Mutating a minibinder against a DUF7768 protein

The target is a DUF7768 domain-containing protein from Bacillota.

Target sequence: MKHEKLVYICSPLKGDVEKNILRAKRYCRFAYSKGFIPIAPHIIFTSFLDDDNQDERQDGMQMGLKLLLKCHEIWVFGDVVSEGMVIEIKMAKNYRIPIRRFNAFCDEVEGDILCLKTME

Starting binder sequence: MEEKITKEKLIRQIEQFKGAAGRSLAEAIELLENSGSPEDLAMVEVLLEDIRNELERILENLEKFKEQNNQ

Backbone model:
Amino acid sequence: MKHEKLVYICSPLKGDVEKNILRAKRYCRFAYSKGFIPIAPHIIFTSFLDDDNQDERQDGMQMGLKLLLKCHEIWVFGDVVSEGMVIEIKMAKNYRIPIRRFNAFCDEVEGDILCLKTME
Amino acid sequence: MEEKITKEKLIRQIEQFKGAAGRSLAEAIELLENSGSPEDLAMVEVLLEDIRNELERILENLEKFKEQNNQ
Repeated sequence: MKHEKLVYICSPLKGDVEKNILRAKRYCRFAYSKGFIPIAPHIIFTSFLDDDNQDERQDGMQMGLKLLLKCHEIWVFGDVVSEGMVIEIKMAKNYRIPIRRFNAFCDEVEGDILCLKTME
Repeated sequence: MEEKITKEKLIRQIEQFKGAAGRSLAEAIELLENSGSPEDLAMVEVLLEDIRNELERILENLEKFKEQNNQ
């Protein structure tokens, strides 16, 4: 039962990338502490893909979506939903992957996640 | 479109913030006590930044509440 279910970590990357990676690591640690296997493609792929290369950015997104479809749940962190996060959330809704929303402090919150202000 | 800010909403926001900030500050202290490595210090900065960001959101809501009551 412990560490058997995959959870997709959905959180911002663009902007302050270094700090957003650190935040994502905390979210992964949180999911691990709850007994899940955290999957955070956005922080893994940045170690070998160039986000400034448009083809590589698109490939990273597509690979992340393929991994999302193998996860049992998607956990969305933060108060702001980026353009890439919107795509992931809509994919999860379409495939009926359970969605849970958390703030930056890892407290679960309620409300329609697509009503959050999106980054442009 | 702006939603009305109620006193109940502000109180709930502050109550949730108190719990979250307390945990984040405790974590920051633990990171400093353990090693204080460059990565740990960067994490402390992130923890403090997230506390500041939430406080700013609370202040914004408080200001909106005050404006609703003055108009």

All structures and outcomes here come from computation rather than measurement.

Do the binder mutations E27W, E45Y, L47Y and D50Y together favour or disfavour binding?

Result: They are predicted to disfavour it strongly, so the starting design stays. Binder E27, E45 and D50 originally form salt bridges with target R26, K19 and R23, respectively, and binder L47 rests against target R26. The variant cannot be placed reliably, perhaps because bulky neutral rings replace the acids facing this basic helix.

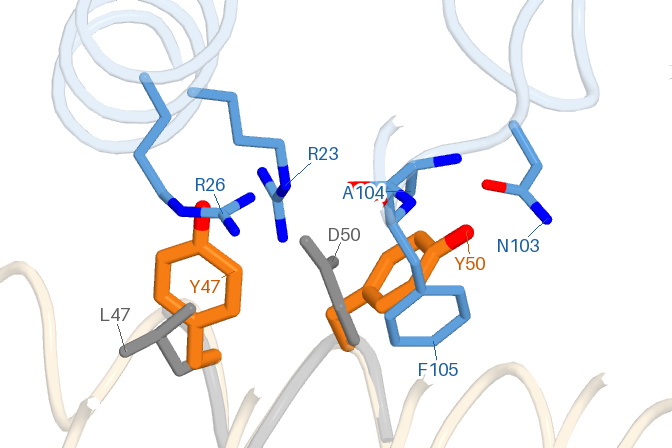
D50Y and L47Y are overlaid on the earlier pose near target R23, R26 and F105, with old side chains gray, new ones orange and target residues blue. Each close-up shows one of several predicted models, with close polar atoms joined by dashes; the description keeps to bonds found in a majority of the models.

How do Q16M, E49D, R57N and N61D affect binding strength?

Result: Predicted strength increases, making this the best design so far. In binder helix 1, M16 brushes target N103, D107, E108 and V109, where glutamine had no lasting contact. In helix 2, the shorter D49 keeps the salt bridges to target K19 and R23, while N57 hydrogen-bonds to target D79 in place of arginine's packing and salt bridge. Position 61 remains unengaged. No single mutation can be credited.

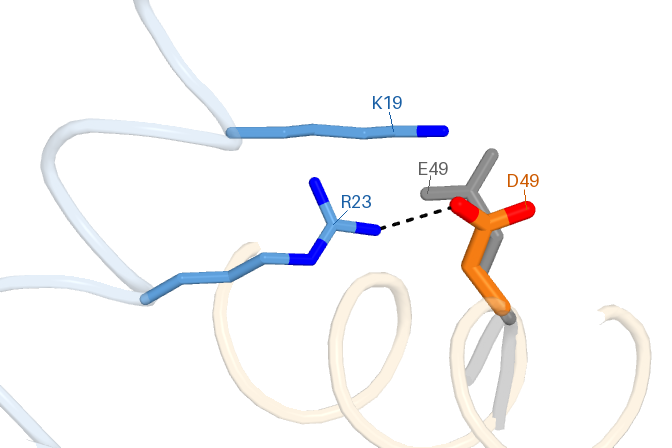
E49D is shown with target K19 and R23.

Is the combination of R23K, E45D and D49H deleterious to binding?

Result: Yes, it is predicted to be highly deleterious and is dropped. Lysine at binder position 23 loses arginine's salt bridge to target D107. Binder D45 still pairs with target K19, but H49 only lies against that lysine, giving up the bridges to target K19 and R23. These losses probably outweigh a new hydrogen bond from binder N57 to target K117.

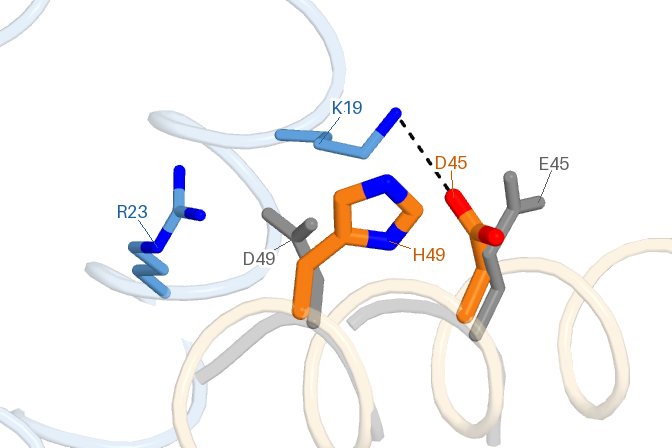
D49H and E45D appear beside target K19 and R23.

Are E2K, M43T and E54T a good idea or a bad idea for binding?

Result: Neither, really. Predicted binding holds about steady, and the best design so far is unchanged. Binder position 2, in a loop, has no steady partner. T43 only grazes target L22 and R26, which methionine packed against. T54 stays against target F105 and removes a negative charge near target D79. Binder I51 gains packing with target F105, while binder E39 loses its bridge to target K25 and binder L47 its packing with target R26. Gains and losses may cancel.

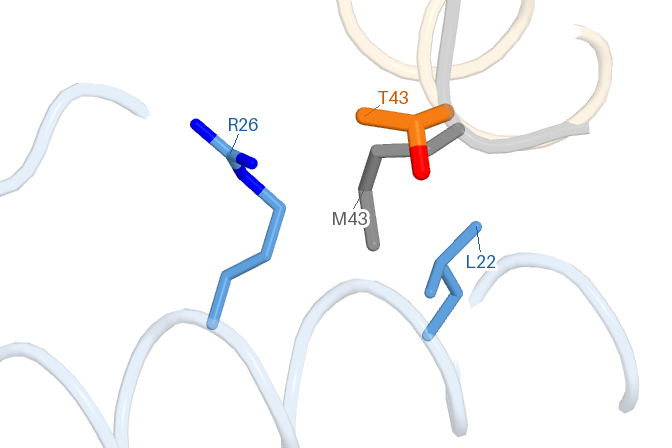
M43T is shown with target L22 and R26.

Should you worry that M16H, V46D and D50S might wreck binding?

Result: Yes, binding is predicted to worsen greatly, and the variant is discarded without a trustworthy pose. Binder M16 made only light contacts, but V46 nestled among target K19, L22 and R23, and D50 bridged to target R23 while lying against target A104 and F105. Putting a charge in valine's snug site and removing the acid at 50 are both plausible costs.

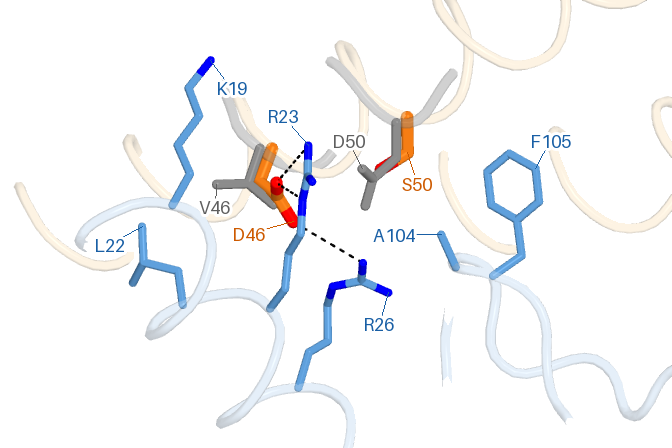
V46D and D50S appear with target K19, L22, R23, A104 and F105.

Do R23P and L47F favour or disfavour binding?

Result: They disfavour it in the prediction and are not kept. Binder P23 loses the bridge to target D107, and proline may also distort helix 1. Binder F47 meets target R26 as leucine did, and I51 gains target F105, but packing is lost between binder M43 and target R26 and between binder V46 and target R23.

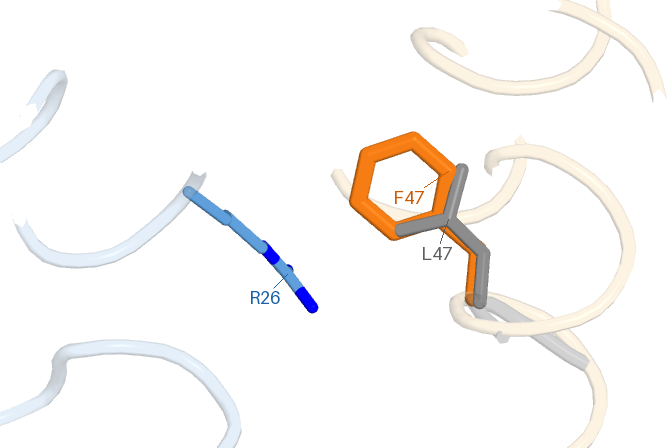
L47F is shown beside target R26.

What impact do A42F and M43T have on binding strength?

Result: Computed strength increases, and this becomes the best design so far. In binder helix 2, alanine 42 scarcely reached target L22, whereas phenylalanine lies across target E18, K19 and L22. T43 loosens contact with target L22 and R26, and the shifts at binder E39, L47 and I51 repeat those of the earlier M43T variant. Since that variant was neutral, the ring's wider nonpolar contact is the likelier source of the gain, though it is not tested alone.

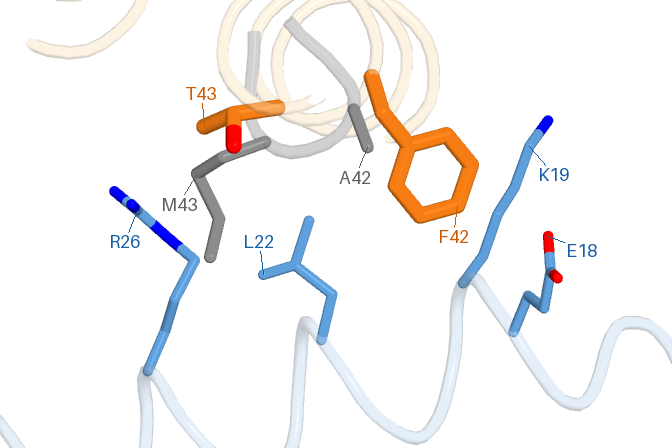
A42F and M43T appear with target E18, K19, L22 and R26.

Are F42D, D49Y, D50F and E54V deleterious to binding?

Result: Yes, severely so by prediction, and none is retained. No dependable pose emerges. The variant removes the ring covering target E18, K19 and L22, along with the acids paired with target R23, which probably outweighs any relief from removing binder E54's charge near target D79.

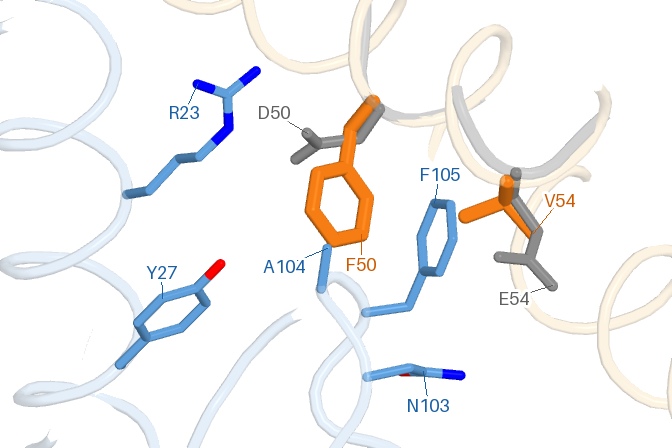
D50F and E54V are overlaid on the earlier pose near target R23, Y27, A104 and F105.

Is combining I11V, F42L, D49E and N57H a good or bad idea?

Result: A bad idea, as predicted binding drops, and the variant is set aside. Binder position 11 has no steady contact either way. L42 still meets target E18, K19 and L22, E49 still bridges to target K19 and R23, and H57 keeps the hydrogen bond to target D79. Binder E60 loses a salt bridge to target K117, but otherwise the contacts explain little of the decline.

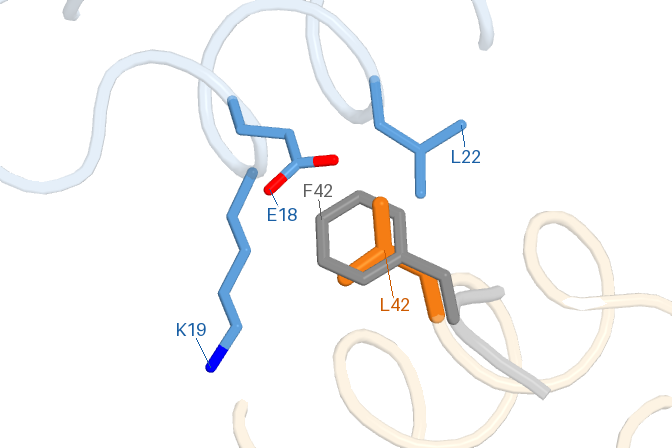
F42L is shown with target E18, K19 and L22.

Is there reason to fear that A20W, F42Y, T43F and D49W will harm binding?

Result: Yes, binding is expected to be far worse, so the best design so far stands. The model cannot settle on a placement. Large rings may crowd the spots where binder A20 met target F105 and binder T43 skimmed target L22 and R26. Tyrosine adds a hydroxyl to an already packed ring, and tryptophan at 49 cannot form salt bridges.

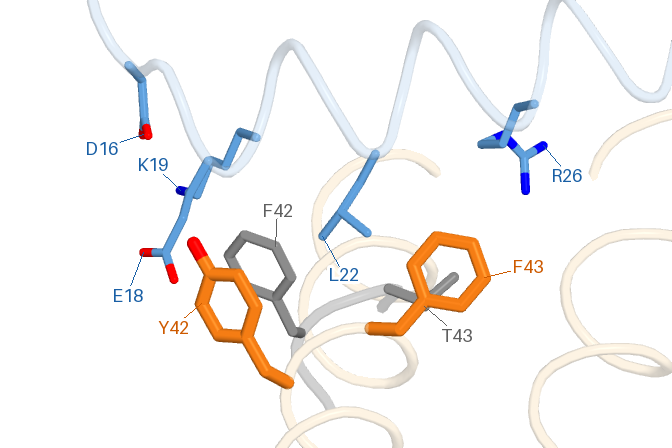
F42Y and T43F appear with target D16, E18, K19, L22 and R26.

Is binding favoured or disfavoured by F42L, L47K, D50N and I51L?

Result: Modelled binding is heavily disfavoured, and the variant, whose pose is uncertain, is dropped. Binder N50 lacks the charge that paired with target R23, and K47 would bring a positive charge near target R26. Both seem ill suited to a basic surface, although altered packing against target L22 and F105 by the new leucines could contribute.

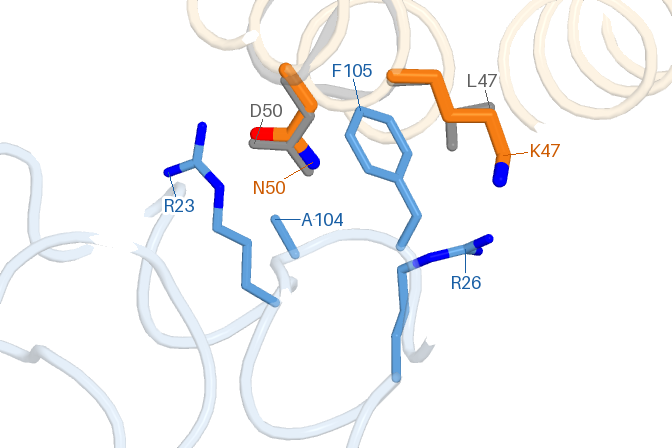
D50N and L47K are overlaid on the earlier pose near target R23, R26, A104 and F105.

What do R23N and S24M do to binding strength?

Result: Predicted strength decreases sharply, and neither is kept. In helix 1, binder M24 packs against target F105, which serine only grazed, and binder F17 joins it. However, binder N23 loses the bridge to target D107, and binder D50 no longer packs with target F105. The added nonpolar contact apparently cannot make up for these losses.

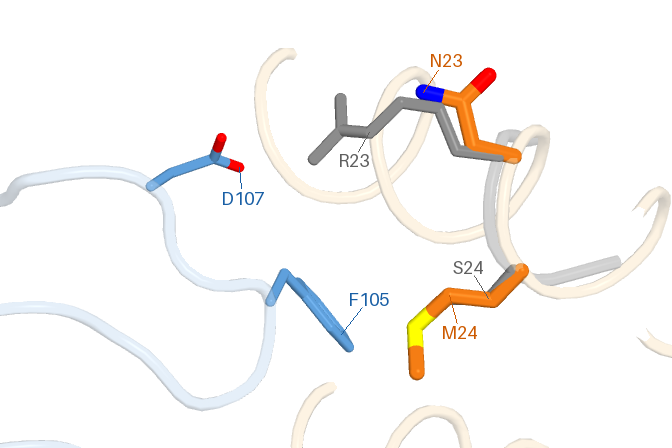
S24M and R23N are shown with target F105 and D107.

Is a variant with E27Q, T43I and N57R deleterious to binding?

Result: Yes, the computed loss is large, and the variant is discarded. Binder I43 packs against target L22, and R57 regains its packing and salt bridge with target D79. Against that, binder Q27 holds target R26 by a hydrogen bond instead of a salt bridge, and binder E60 loses its bridge to target K117. The missing charge at 27 may matter, but the contacts do not clearly explain so large a fall.

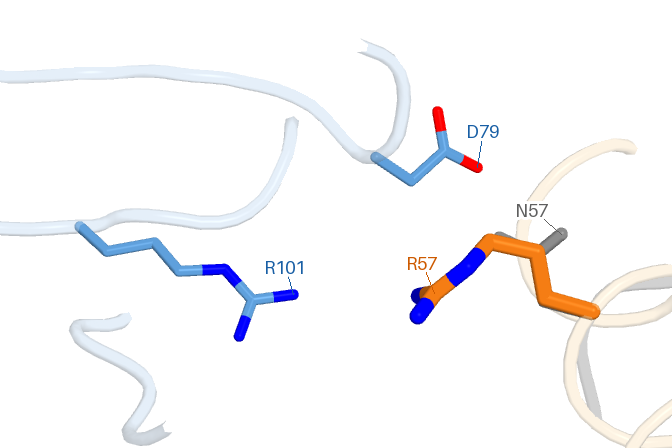
N57R appears beside target D79 and R101.

Would M16L, E27L and N57M be a good or bad idea for binding?

Result: A bad idea, with predicted affinity falling steeply, so none is carried forward. Binder M16's packing with target D107, E27's salt bridge to target R26 and N57's hydrogen bond to target D79 all fade to glancing contacts. Nonpolar side chains at 27 and 57 probably offer these charged partners too little.

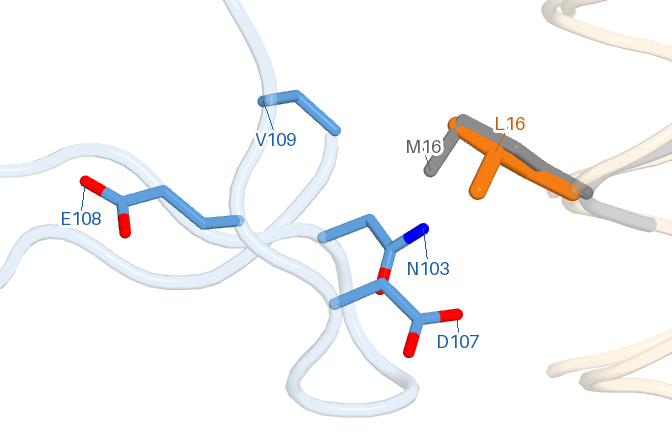
M16L is shown with target N103, D107, E108 and V109.

Should R23G, E45I, D50A and E54K raise concern about binding?

Result: Yes, binding is predicted to become much weaker, and the variant is rejected with no credible bound arrangement. It removes the binder side chains that formed salt bridges with target D107, K19 and R23. Lysine at 54 could in principle suit nearby target D79, but any such benefit appears to be overwhelmed.

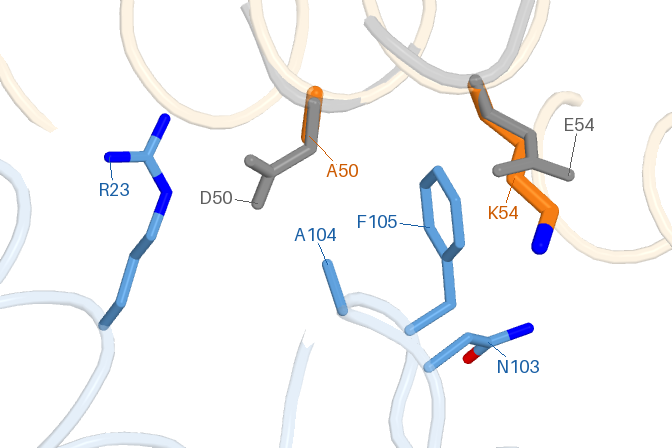
D50A and E54K are overlaid on the earlier pose near target R23, N103, A104 and F105.

Do R23F, E45R and I51L work for or against binding?

Result: They work strongly against predicted binding and are dropped. With no reliable pose, the cause can only be inferred. Binder F23 cannot form a salt bridge with target D107, and R45 would face target K19 with a like charge. I51L, beside target F105, is chemically milder.

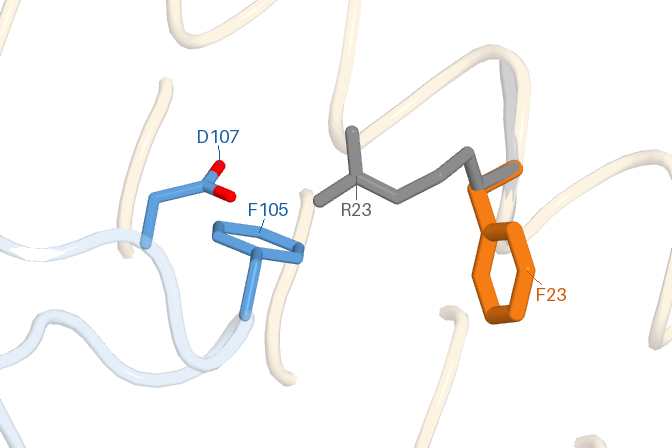
R23F is overlaid on the earlier pose near target F105 and D107.

How does binding strength respond to A20L, D49Q and D50E?

Result: Modelled strength decreases greatly, leaving the best design so far in place. The variant's position is unresolved. Binder L20 needs more room than alanine beside target F105, and Q49 lacks the charge that paired with target K19 and R23. E50 keeps its charge but may be too long for the space by target R23 and A104.

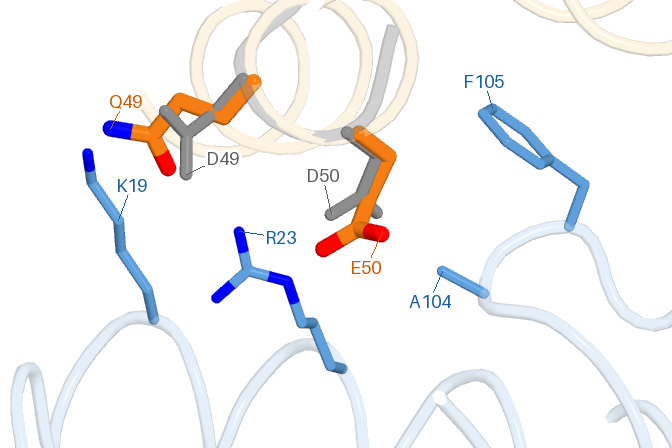
D50E and D49Q are overlaid on the earlier pose near target K19, R23, A104 and F105.

Would F42Q, T43W, L47F and D50P be deleterious to binding?

Result: Yes, they are predicted to be very damaging and are not retained. No convincing complex is found. Proline removes the binder's acid at 50, a partner of target R23, and may kink helix 2. Glutamine also gives up the ring against target L22, while the larger residues at 43 and 47 could crowd target R26.

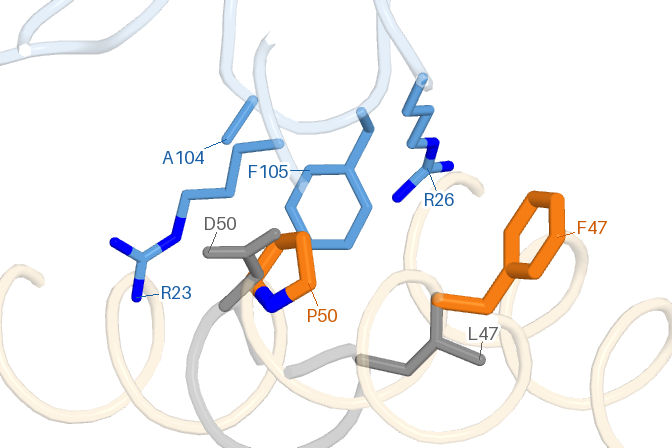
D50P and L47F appear with target R23, R26, A104 and F105.

Are F17L, A20G and E54A a good idea or a bad one?

Result: A good idea, as predicted affinity rises, and all are kept. Binder L17 packs against target F105, where phenylalanine had no steady contact. G20 only skims target F105 and D107, and binder R23 gains a hydrogen bond to the backbone of target F105, possibly because losing alanine's methyl group makes room. A54 retains contact with target F105 without placing an acid near target D79. The individual contributions cannot be separated.

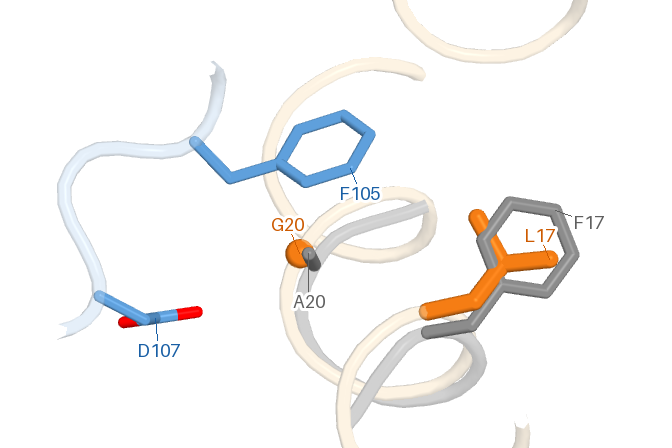
A20G and F17L are shown with target F105 and D107.

The best design overall carries Q16M, F17L, A20G, A42F, M43T, E49D, E54A, R57N and N61D. It is predicted to bind far better than the start, with a confidently modelled interface.

Final binder sequence: MEEKITKEKLIRQIEMLKGGAGRSLAEAIELLENSGSPEDLFTVEVLLDDIRNALENILEDLEKFKEQNNQ

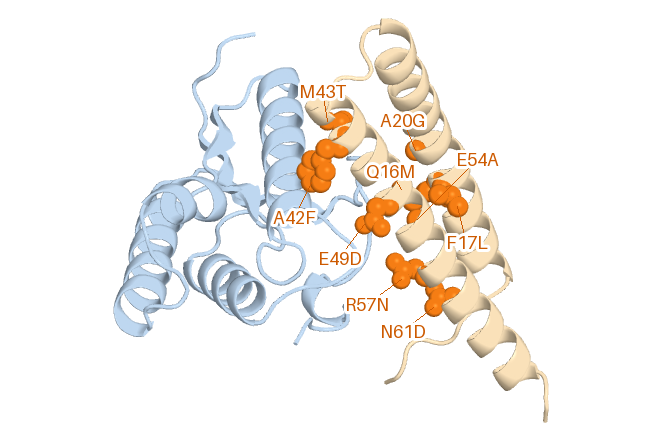
The whole final complex shows the target in pale blue and the binder in pale orange, with side chains that differ from the start as orange spheres.

The predictions favour a binder that meets the target's basic helix with acids: E27 for target R26, E45 for target K19, D49 for target K19 and R23, and D50 for target R23. Beside them, nonpolar F42 and V46 cover target L22 and its neighbours. For the target's loops, they favour arginine at binder position 23, reaching target D107 and the F105 backbone, and M16 against target D107 and V109. Binder L17, I51 and A54 give target F105 nonpolar surroundings, with a small residue at 20, and polar N57 hydrogen-bonds to target D79.

The predictions argue against replacing binder R23, E27 or D50, since every variant that does so fares worse, even with similar side chains. They also discourage removing the acid at 49, adding positive charge opposite the basic helix, placing proline in either binder helix and introducing several bulky rings at once. Because the mutations always come in groups, these preferences for single positions remain inferences.